The target is SsrA-binding protein from the Parcubacteria group.

Target sequence: MKPIENKYVRSSYDLLDCFEAGLVLHGAEVKSIKKGAVHLKAAYVILENNQLWLKNTHIAPYQRNNQPHYDPERPRKLLLRRTEINSIIGKLHNAGLTLIPKKVYSKRGLIKVEICLGRGLKKYDKRAKLKKRDLDRETARELKQKR

Starting binder sequence: QAERLIAYGEENYPNAYLVQLQVDDEGTTTVEFRDNDQVIQLTAPADSDDIQVKVYDADDDDDQ

Predicted complex (target, then binder):
Amino acid sequence: MKPIENKYVRSSYDLLDCFEAGLVLHGAEVKSIKKGAVHLKAAYVILENNQLWLKNTHIAPYQRNNQPHYDPERPRKLLLRRTEINSIIGKLHNAGLTLIPKKVYSKRGLIKVEICLGRGLKKYDKRAKLKKRDLDRETARELKQKR
Amino acid sequence: QAERLIAYGEENYPNAYLVQLQVDDEGTTTVEFRDNDQVIQLTAPADSDDIQVKVYDADDDDDQ
């Protein structure tokens, strides 16, 4: 399969360390991912009960009729080496960092995800400047009409 | 199958850590264990008690 990259990660985060992780998947999810039916845009990783969980990753149902209770955004457990998990725990505890999936890919016939520590970027959005200019123009028009 | 493969890997590779668990749409279960230099892949089809073992060098593949 072609790697599926989270193209929004670089624009939203300053990326630090990255790690390769396994995903705990159902067989139907494996098939959906290999067909590219996965969305990573809003995805993140949390630490819960000393384990890492992939959240907000949408994996479309394959053959929905066989999966009536399938949640496409169910949390999915990540598997890493113990030393990697311990390193991440230490860094998340004291650094104000978050974990984000950078890409999903296949290795040895199995689905893997690269997760990276990242610090969120402060954004002064050019859209906010454009919106302010449009709003100022609209407000001036309204005042002219009212008077 | 997943529990059986995990138990097998933990018994036979006690210094390795579970890094993958996947069941495909045919019911074939695969787990991987990783130590410093090896990936041990254990595979069992849905209708088989056999365990296929493959060992890979952990640094054989690029990000492809």

All structures and binding effects described here are computed predictions, not measurements.

## Design 1

What do Q22N and Y56L do to the starting binder? The predicted effect is strongly negative. In the parent, Gln22 on the first strand touches target Val30 and Leu110 and hydrogen-bonds to the Ile111 backbone, while Tyr56 on the fourth strand rests against target Arg108. The variant has no reliable placement, so neither edit can be singled out.

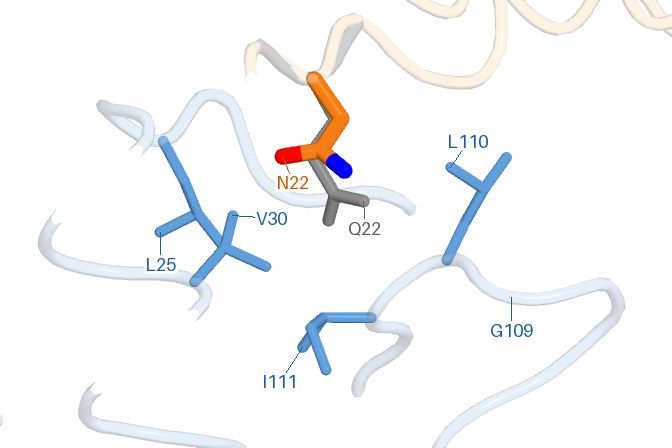
Q22N overlaid on the parent's pose near target Val30, Leu110 and Ile111, with the old side chain gray, the new one orange and target residues blue. In every panel, a dashed line is a polar contact in that particular model; the text counts only contacts that most of the models share.

## Design 2

How does the starting binder take Q22H, R34F and D62S? Again the predicted effect is strongly negative. Phe34 removes a positive charge beside target Arg81, and Asp62 had no stable contact to lose. A histidine ring may fit poorly in Gln22's place, but the binding mode is too uncertain to tell.

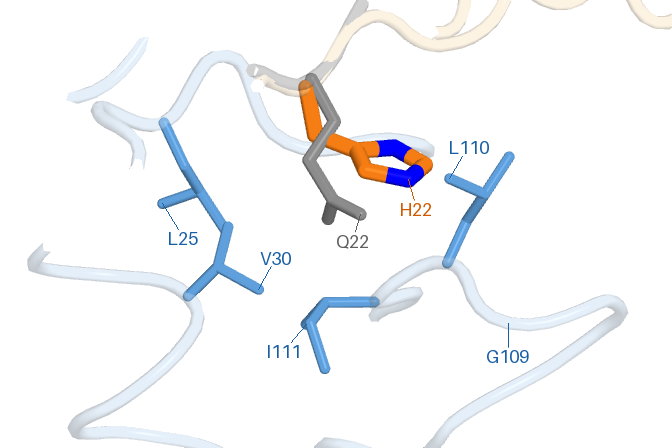
Q22H overlaid on the parent's pose near target Val30, Leu110 and Ile111.

## Design 3

What follows from D24E, R34E and D62F? The predicted effect is positive, and this becomes the parent. On the binder's second strand, Glu34 forms a salt bridge with target Arg81, plausibly turning repulsion into attraction. Loop residue Phe62 gains a backbone hydrogen bond with target Arg108, Glu24 grazes target Val30, and Gln22 bonds to the target's Gly109 backbone. Any of these may contribute.

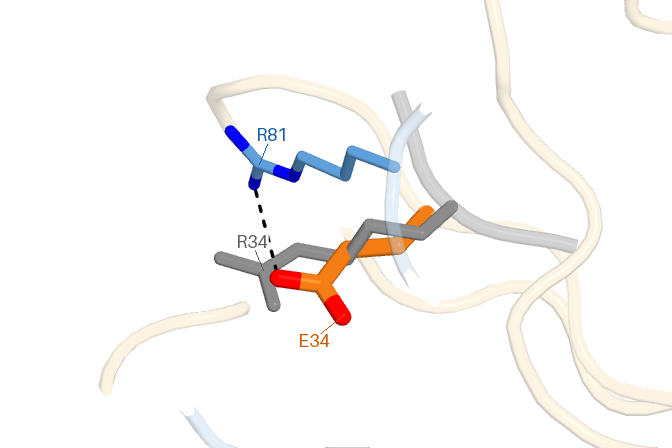
R34E beside target Arg81.

## Design 4

What if Q20N and Y56L accompany F62D? Their predicted effect is negative. Asn20 keeps the hydrogen bonds to the target's Leu23 and Ile111 backbone, and Leu56 still touches target Arg108, but Asp62 loses its bond to that arginine. The first strand gains contacts with target Val24 and Leu25 while losing those with Leu80 and Gly109. Design 3 remains the parent.

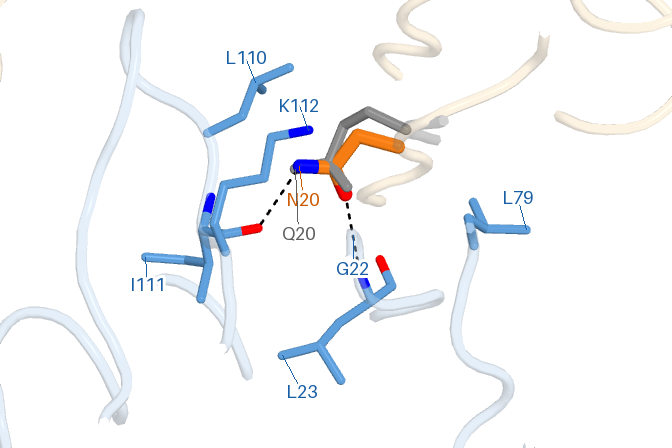
Q20N near target Gly22, Leu23, Leu110 and Ile111.

## Design 5

And if Q20N is paired with Y17D? This pair has a positive predicted effect and is carried forward. Tyr17 simply lay against target Arg81 and Arg82; Asp17 adds a salt bridge to the former and a hydrogen bond to the latter's backbone, although Glu34 loses its bridge. Asn20 keeps its bonds, and binder Leu21 pairs with the target's Leu25 backbone. An acid seems suited to this basic patch, though neither edit is tested alone.

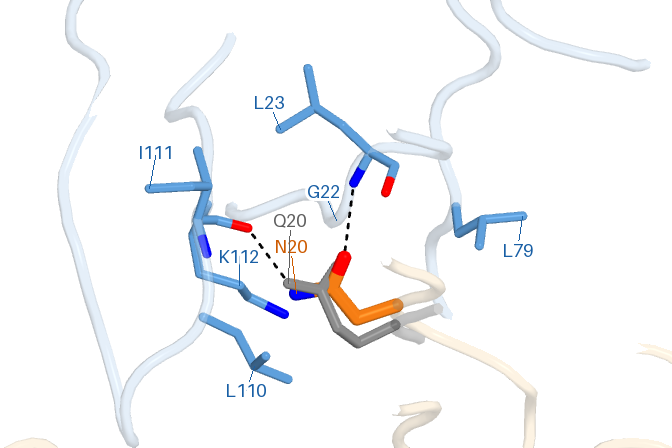
Q20N among target Gly22, Leu23, Leu110 and Ile111.

## Design 6

What does L18T do alone? Its predicted effect is negative, so the parent stays. Leu18, on the first strand, sits against target Leu79, whereas threonine only brushes Leu79 and Leu80. The shorter, more polar side chain probably covers this hydrophobic spot less well, despite contacts gained elsewhere.

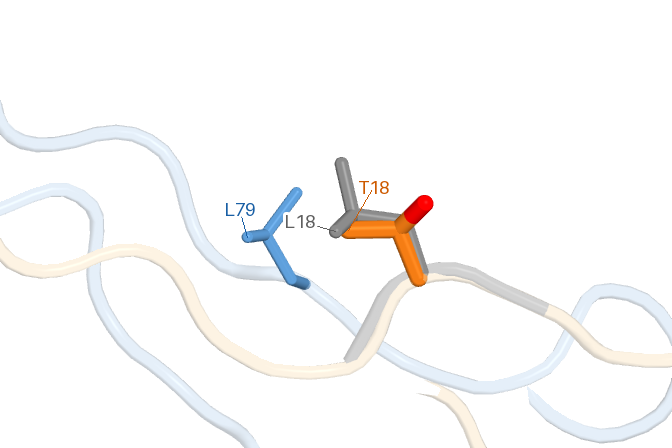
L18T beside target Leu79.

## Design 7

How do L18D and Q22F fare together? The predicted effect is strongly negative, with no dependable binding mode. Aspartate would put a charge against target Leu79. Phenylalanine would add bulk among target Leu25, Val30 and Leu110 and could not make Gln22's side-chain hydrogen bond to Ile111. Either could be responsible.

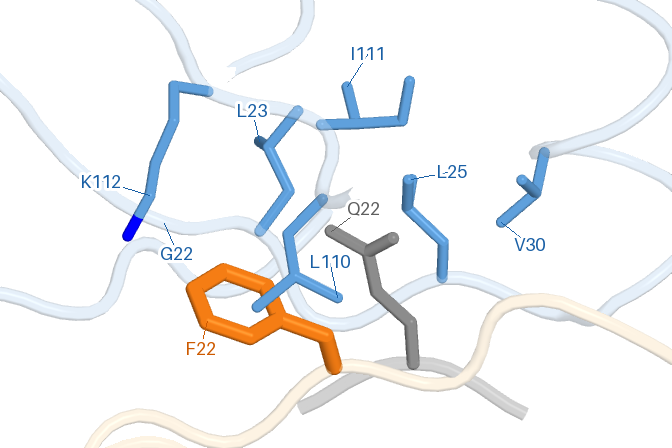
Q22F near target Leu25, Val30, Leu110 and Ile111.

## Design 8

What comes of N20H, L21Y and E34R? Together they have a negative predicted effect. His20 keeps the bond to target Ile111 but loses that to Leu23, and Tyr21 loses the backbone pairing with target Leu25. Arg34 restores a like charge beside target Arg81, whose salt bridge with Asp17 disappears. These losses seem to outweigh a new bridge from Asp61 to target Arg108.

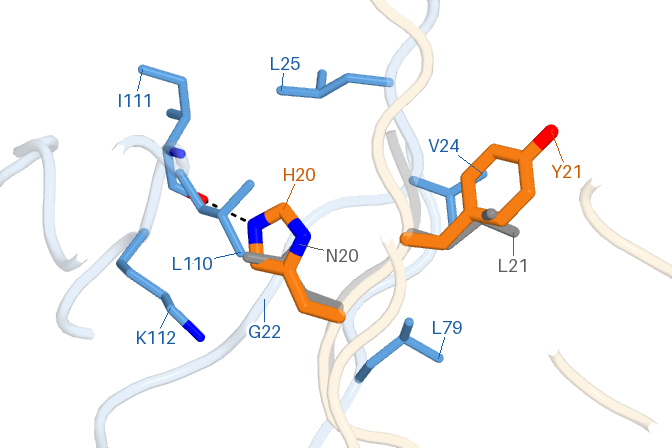
N20H and L21Y near target Gly22, Val24, Leu25 and Ile111.

## Design 9

Where do D17V, D35E and Y56L lead? They give a strongly negative predicted effect, and the binder cannot be placed with confidence. Valine cannot reproduce Asp17's salt bridge with target Arg81, a plausible cause. However, Asp35, which grazed that arginine, and Tyr56, against target Arg108, change too.

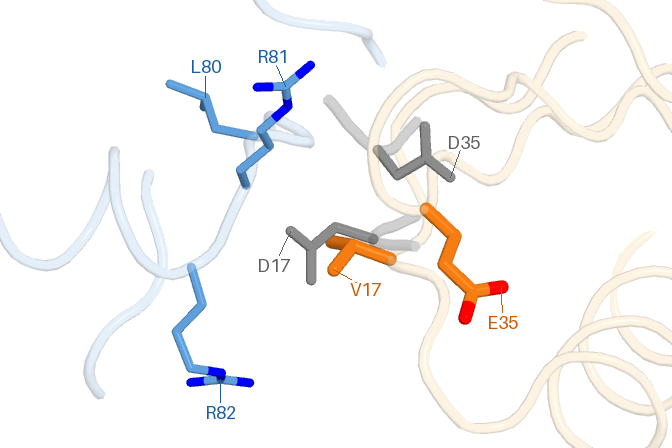
D17V and D35E near target Leu80, Arg81 and Arg82.

## Design 10

What happens with Q22E and E32I? The predicted effect is strongly negative, leaving no trustworthy pose. Glutamate at 22 would sit among hydrophobic target residues, unable to donate a hydrogen bond to the Ile111 backbone. Isoleucine at 32, on the second strand, cannot keep the salt bridge to target Arg108. Both are plausible costs.

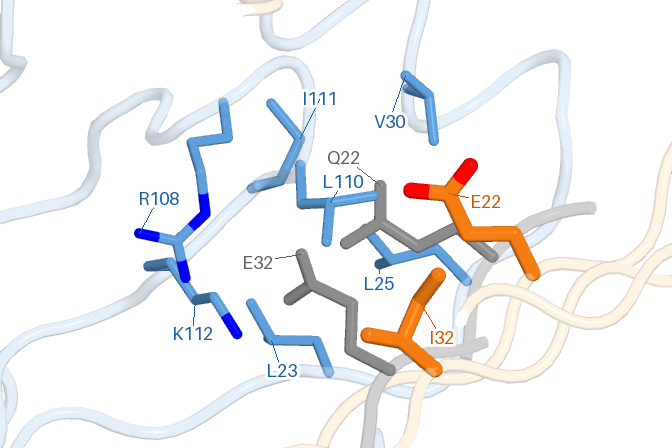
Q22E and E32I near target Val30, Arg108, Leu110 and Ile111.

## Design 11

How does the parent respond to V19Q, N20S and N36D? The predicted effect is negative. Gln19 adds hydrogen bonds to target Leu80 and Lys112, and loop residue Asp36 turns a hydrogen bond with target Arg81 into a salt bridge. Ser20, though, trades Asn20's contacts with target Gly22, Leu23, Leu110 and Ile111 for a bond to Lys112. Serine may be too short to anchor the strand.

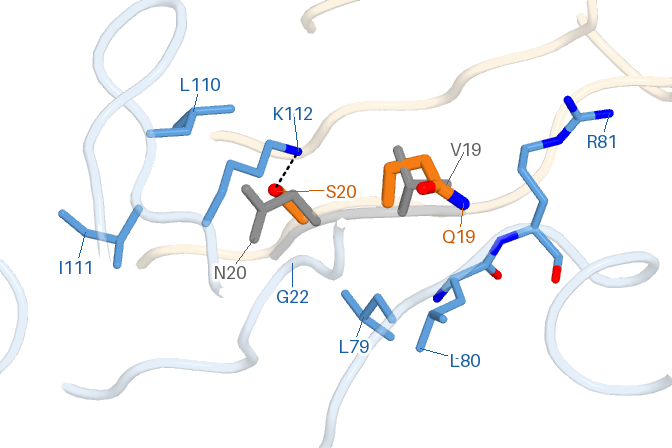
V19Q and N20S near target Gly22, Leu80, Ile111 and Lys112.

## Design 12

What about L18E with E34S? Here the predicted effect is negative. Glu18 still touches target Leu79, and Ser34 still touches target Arg81, but Asp17 loses its salt bridge. That loss, or placing a charge against a leucine, may explain the result.

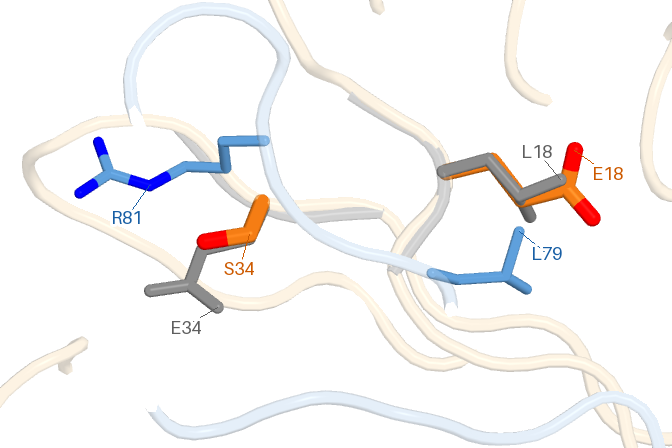
L18E and E34S near target Leu79 and Arg81.

## Design 13

What do E32P, N36D and D61V bring? A strongly negative predicted effect results, without a credible pose. Proline removes Glu32's bridge to target Arg108 and lacks the backbone NH used in strand pairing, making it the likeliest suspect. Asp36 was compatible with a pose in design 11, and Asp61 has no lasting contact in the parent.

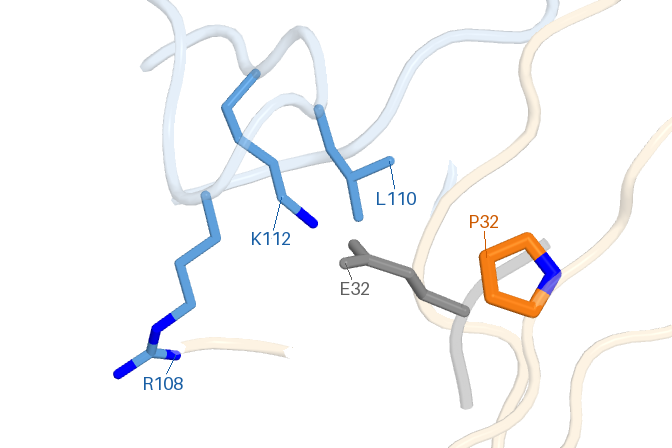
E32P near target Arg108, Leu110 and Lys112.

## Design 14

What does Q22N do by itself? The predicted effect is positive, and it replaces design 5 as the parent. Asn22 keeps the hydrogen bond to target Ile111 and adds another to the Leu23 backbone, with which binder Leu21 now also pairs. The shorter amide may let the strands lie closer. This same edit appeared in design 1, so Y56L or the different parent presumably mattered there.

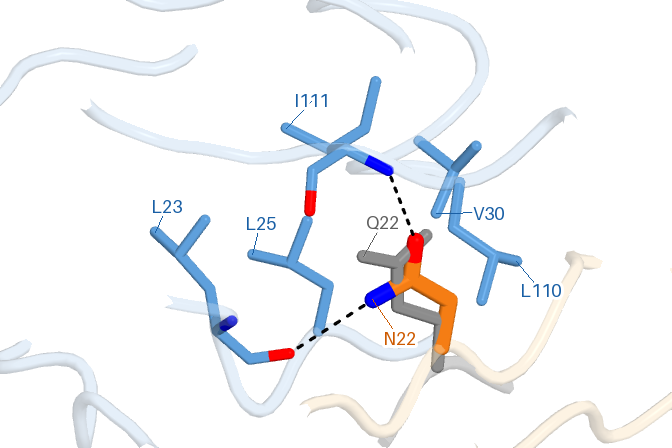
Q22N among target Leu23, Leu25, Val30, Leu110 and Ile111.

## Design 15

How do L18I, E24K and Y56H play out? Their predicted effect is negative. The new side chains keep the old partners on the target: Leu79, Gly27 (faintly) and Arg108, respectively. Binder Leu21 loses its backbone pairing with target Leu23, while Val19 gains a bond to target Lys112. The contacts offer little explanation beyond that lost pairing.

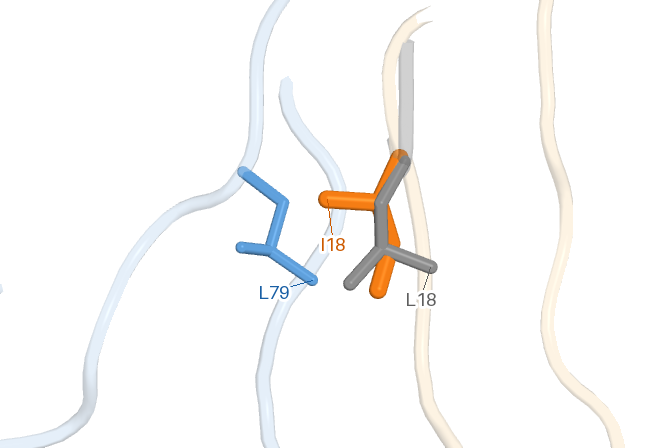
L18I beside target Leu79.

## Design 16

What is the result of D25L and E34D? The predicted effect is negative, and design 14 remains the parent. In the loop after the first strand, Leu25 reaches target Tyr62 but gives up Asp25's salt bridge with target Lys31 and backbone bond with Gly27. Asp34 bridges to target Arg81 as Asp17 stops doing so. The added hydrophobic contact apparently does not repay the polar losses.

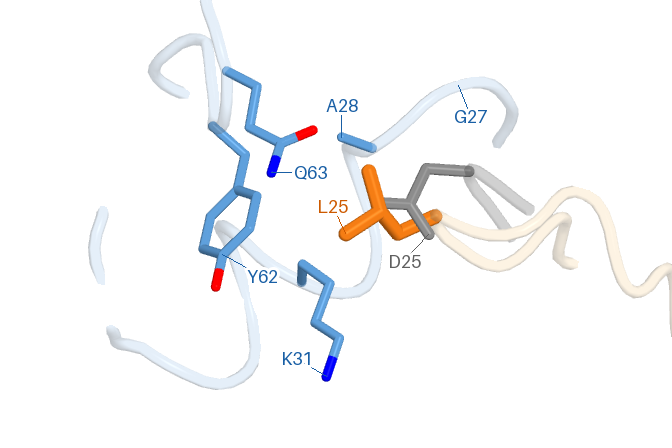
D25L near target Gly27, Ala28, Lys31 and Tyr62.

## Design 17

What changes with V39A, D47G and D60A? The predicted effect is positive, and the edits are kept. Ala39, on the third strand, still touches target Arg108, and the backbone of loop residue Ala60 now hydrogen-bonds to it. Glu34 moves from target Arg81 to a salt bridge with Arg108, and Gln41 gains contact with target Leu110, while Asn22 loses target Leu25. Gly47 stays clear of the target. Smaller side chains may let Arg108 settle in, though no edit is isolated.

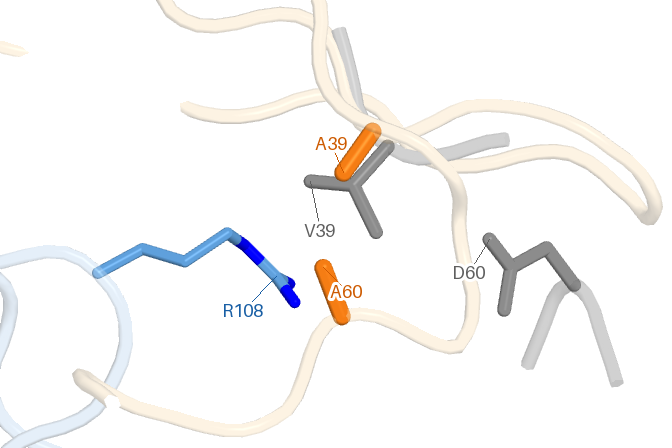
V39A and D60A around target Arg108.

## What does this target want from a binder?

Design 17 is the best overall, with a confidently modelled interface and a strongly positive predicted effect relative to the start. It carries Y17D, Q20N, Q22N, D24E, R34E, V39A, D47G, D60A and D62F.

Final binder sequence: QAERLIAYGEENYPNADLVNLNVEDEGTTTVEFEDNDQAIQLTAPAGSDDIQVKVYDADADFDQ

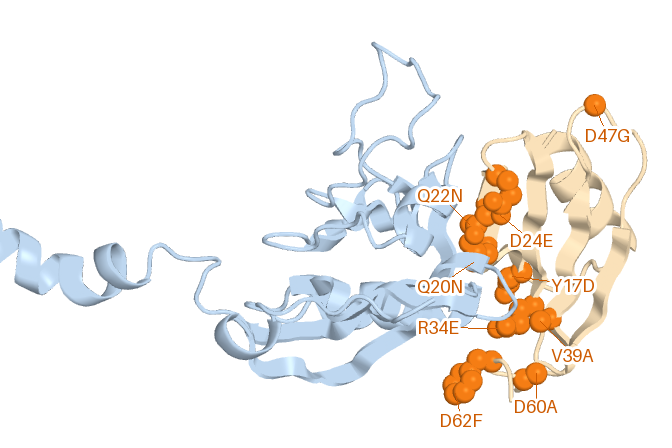
The final complex, with the target pale blue, the binder pale orange and side chains that differ from the start as orange spheres.

The predictions favor a first strand that pairs its backbone with target Gly22, Leu23 and Leu25 through binder Val19, Leu21 and Val23. Asparagines at binder positions 20 and 22 add hydrogen bonds to the target's Leu23 and Ile111 backbone, and Leu18 covers target Leu79. Single edits support only Asn22 over glutamine and Leu18 over threonine; the other preferences are inferred from combinations.

Around this strand, the predictions favor acids facing the target's basic residues: Asp17 for Arg81, Asp25 for Lys31, Glu32 for Arg108 and Lys112, and Glu34 for Arg108. Binder Ala39, Gln41, Tyr56 and Ala60 also surround that arginine.

They disfavor designs with polar or charged residues at binder position 18, rings at 20 or 22, serine at 20, glutamate at 22 or arginine at 34, and designs that remove the acids at 17, 25 or 32.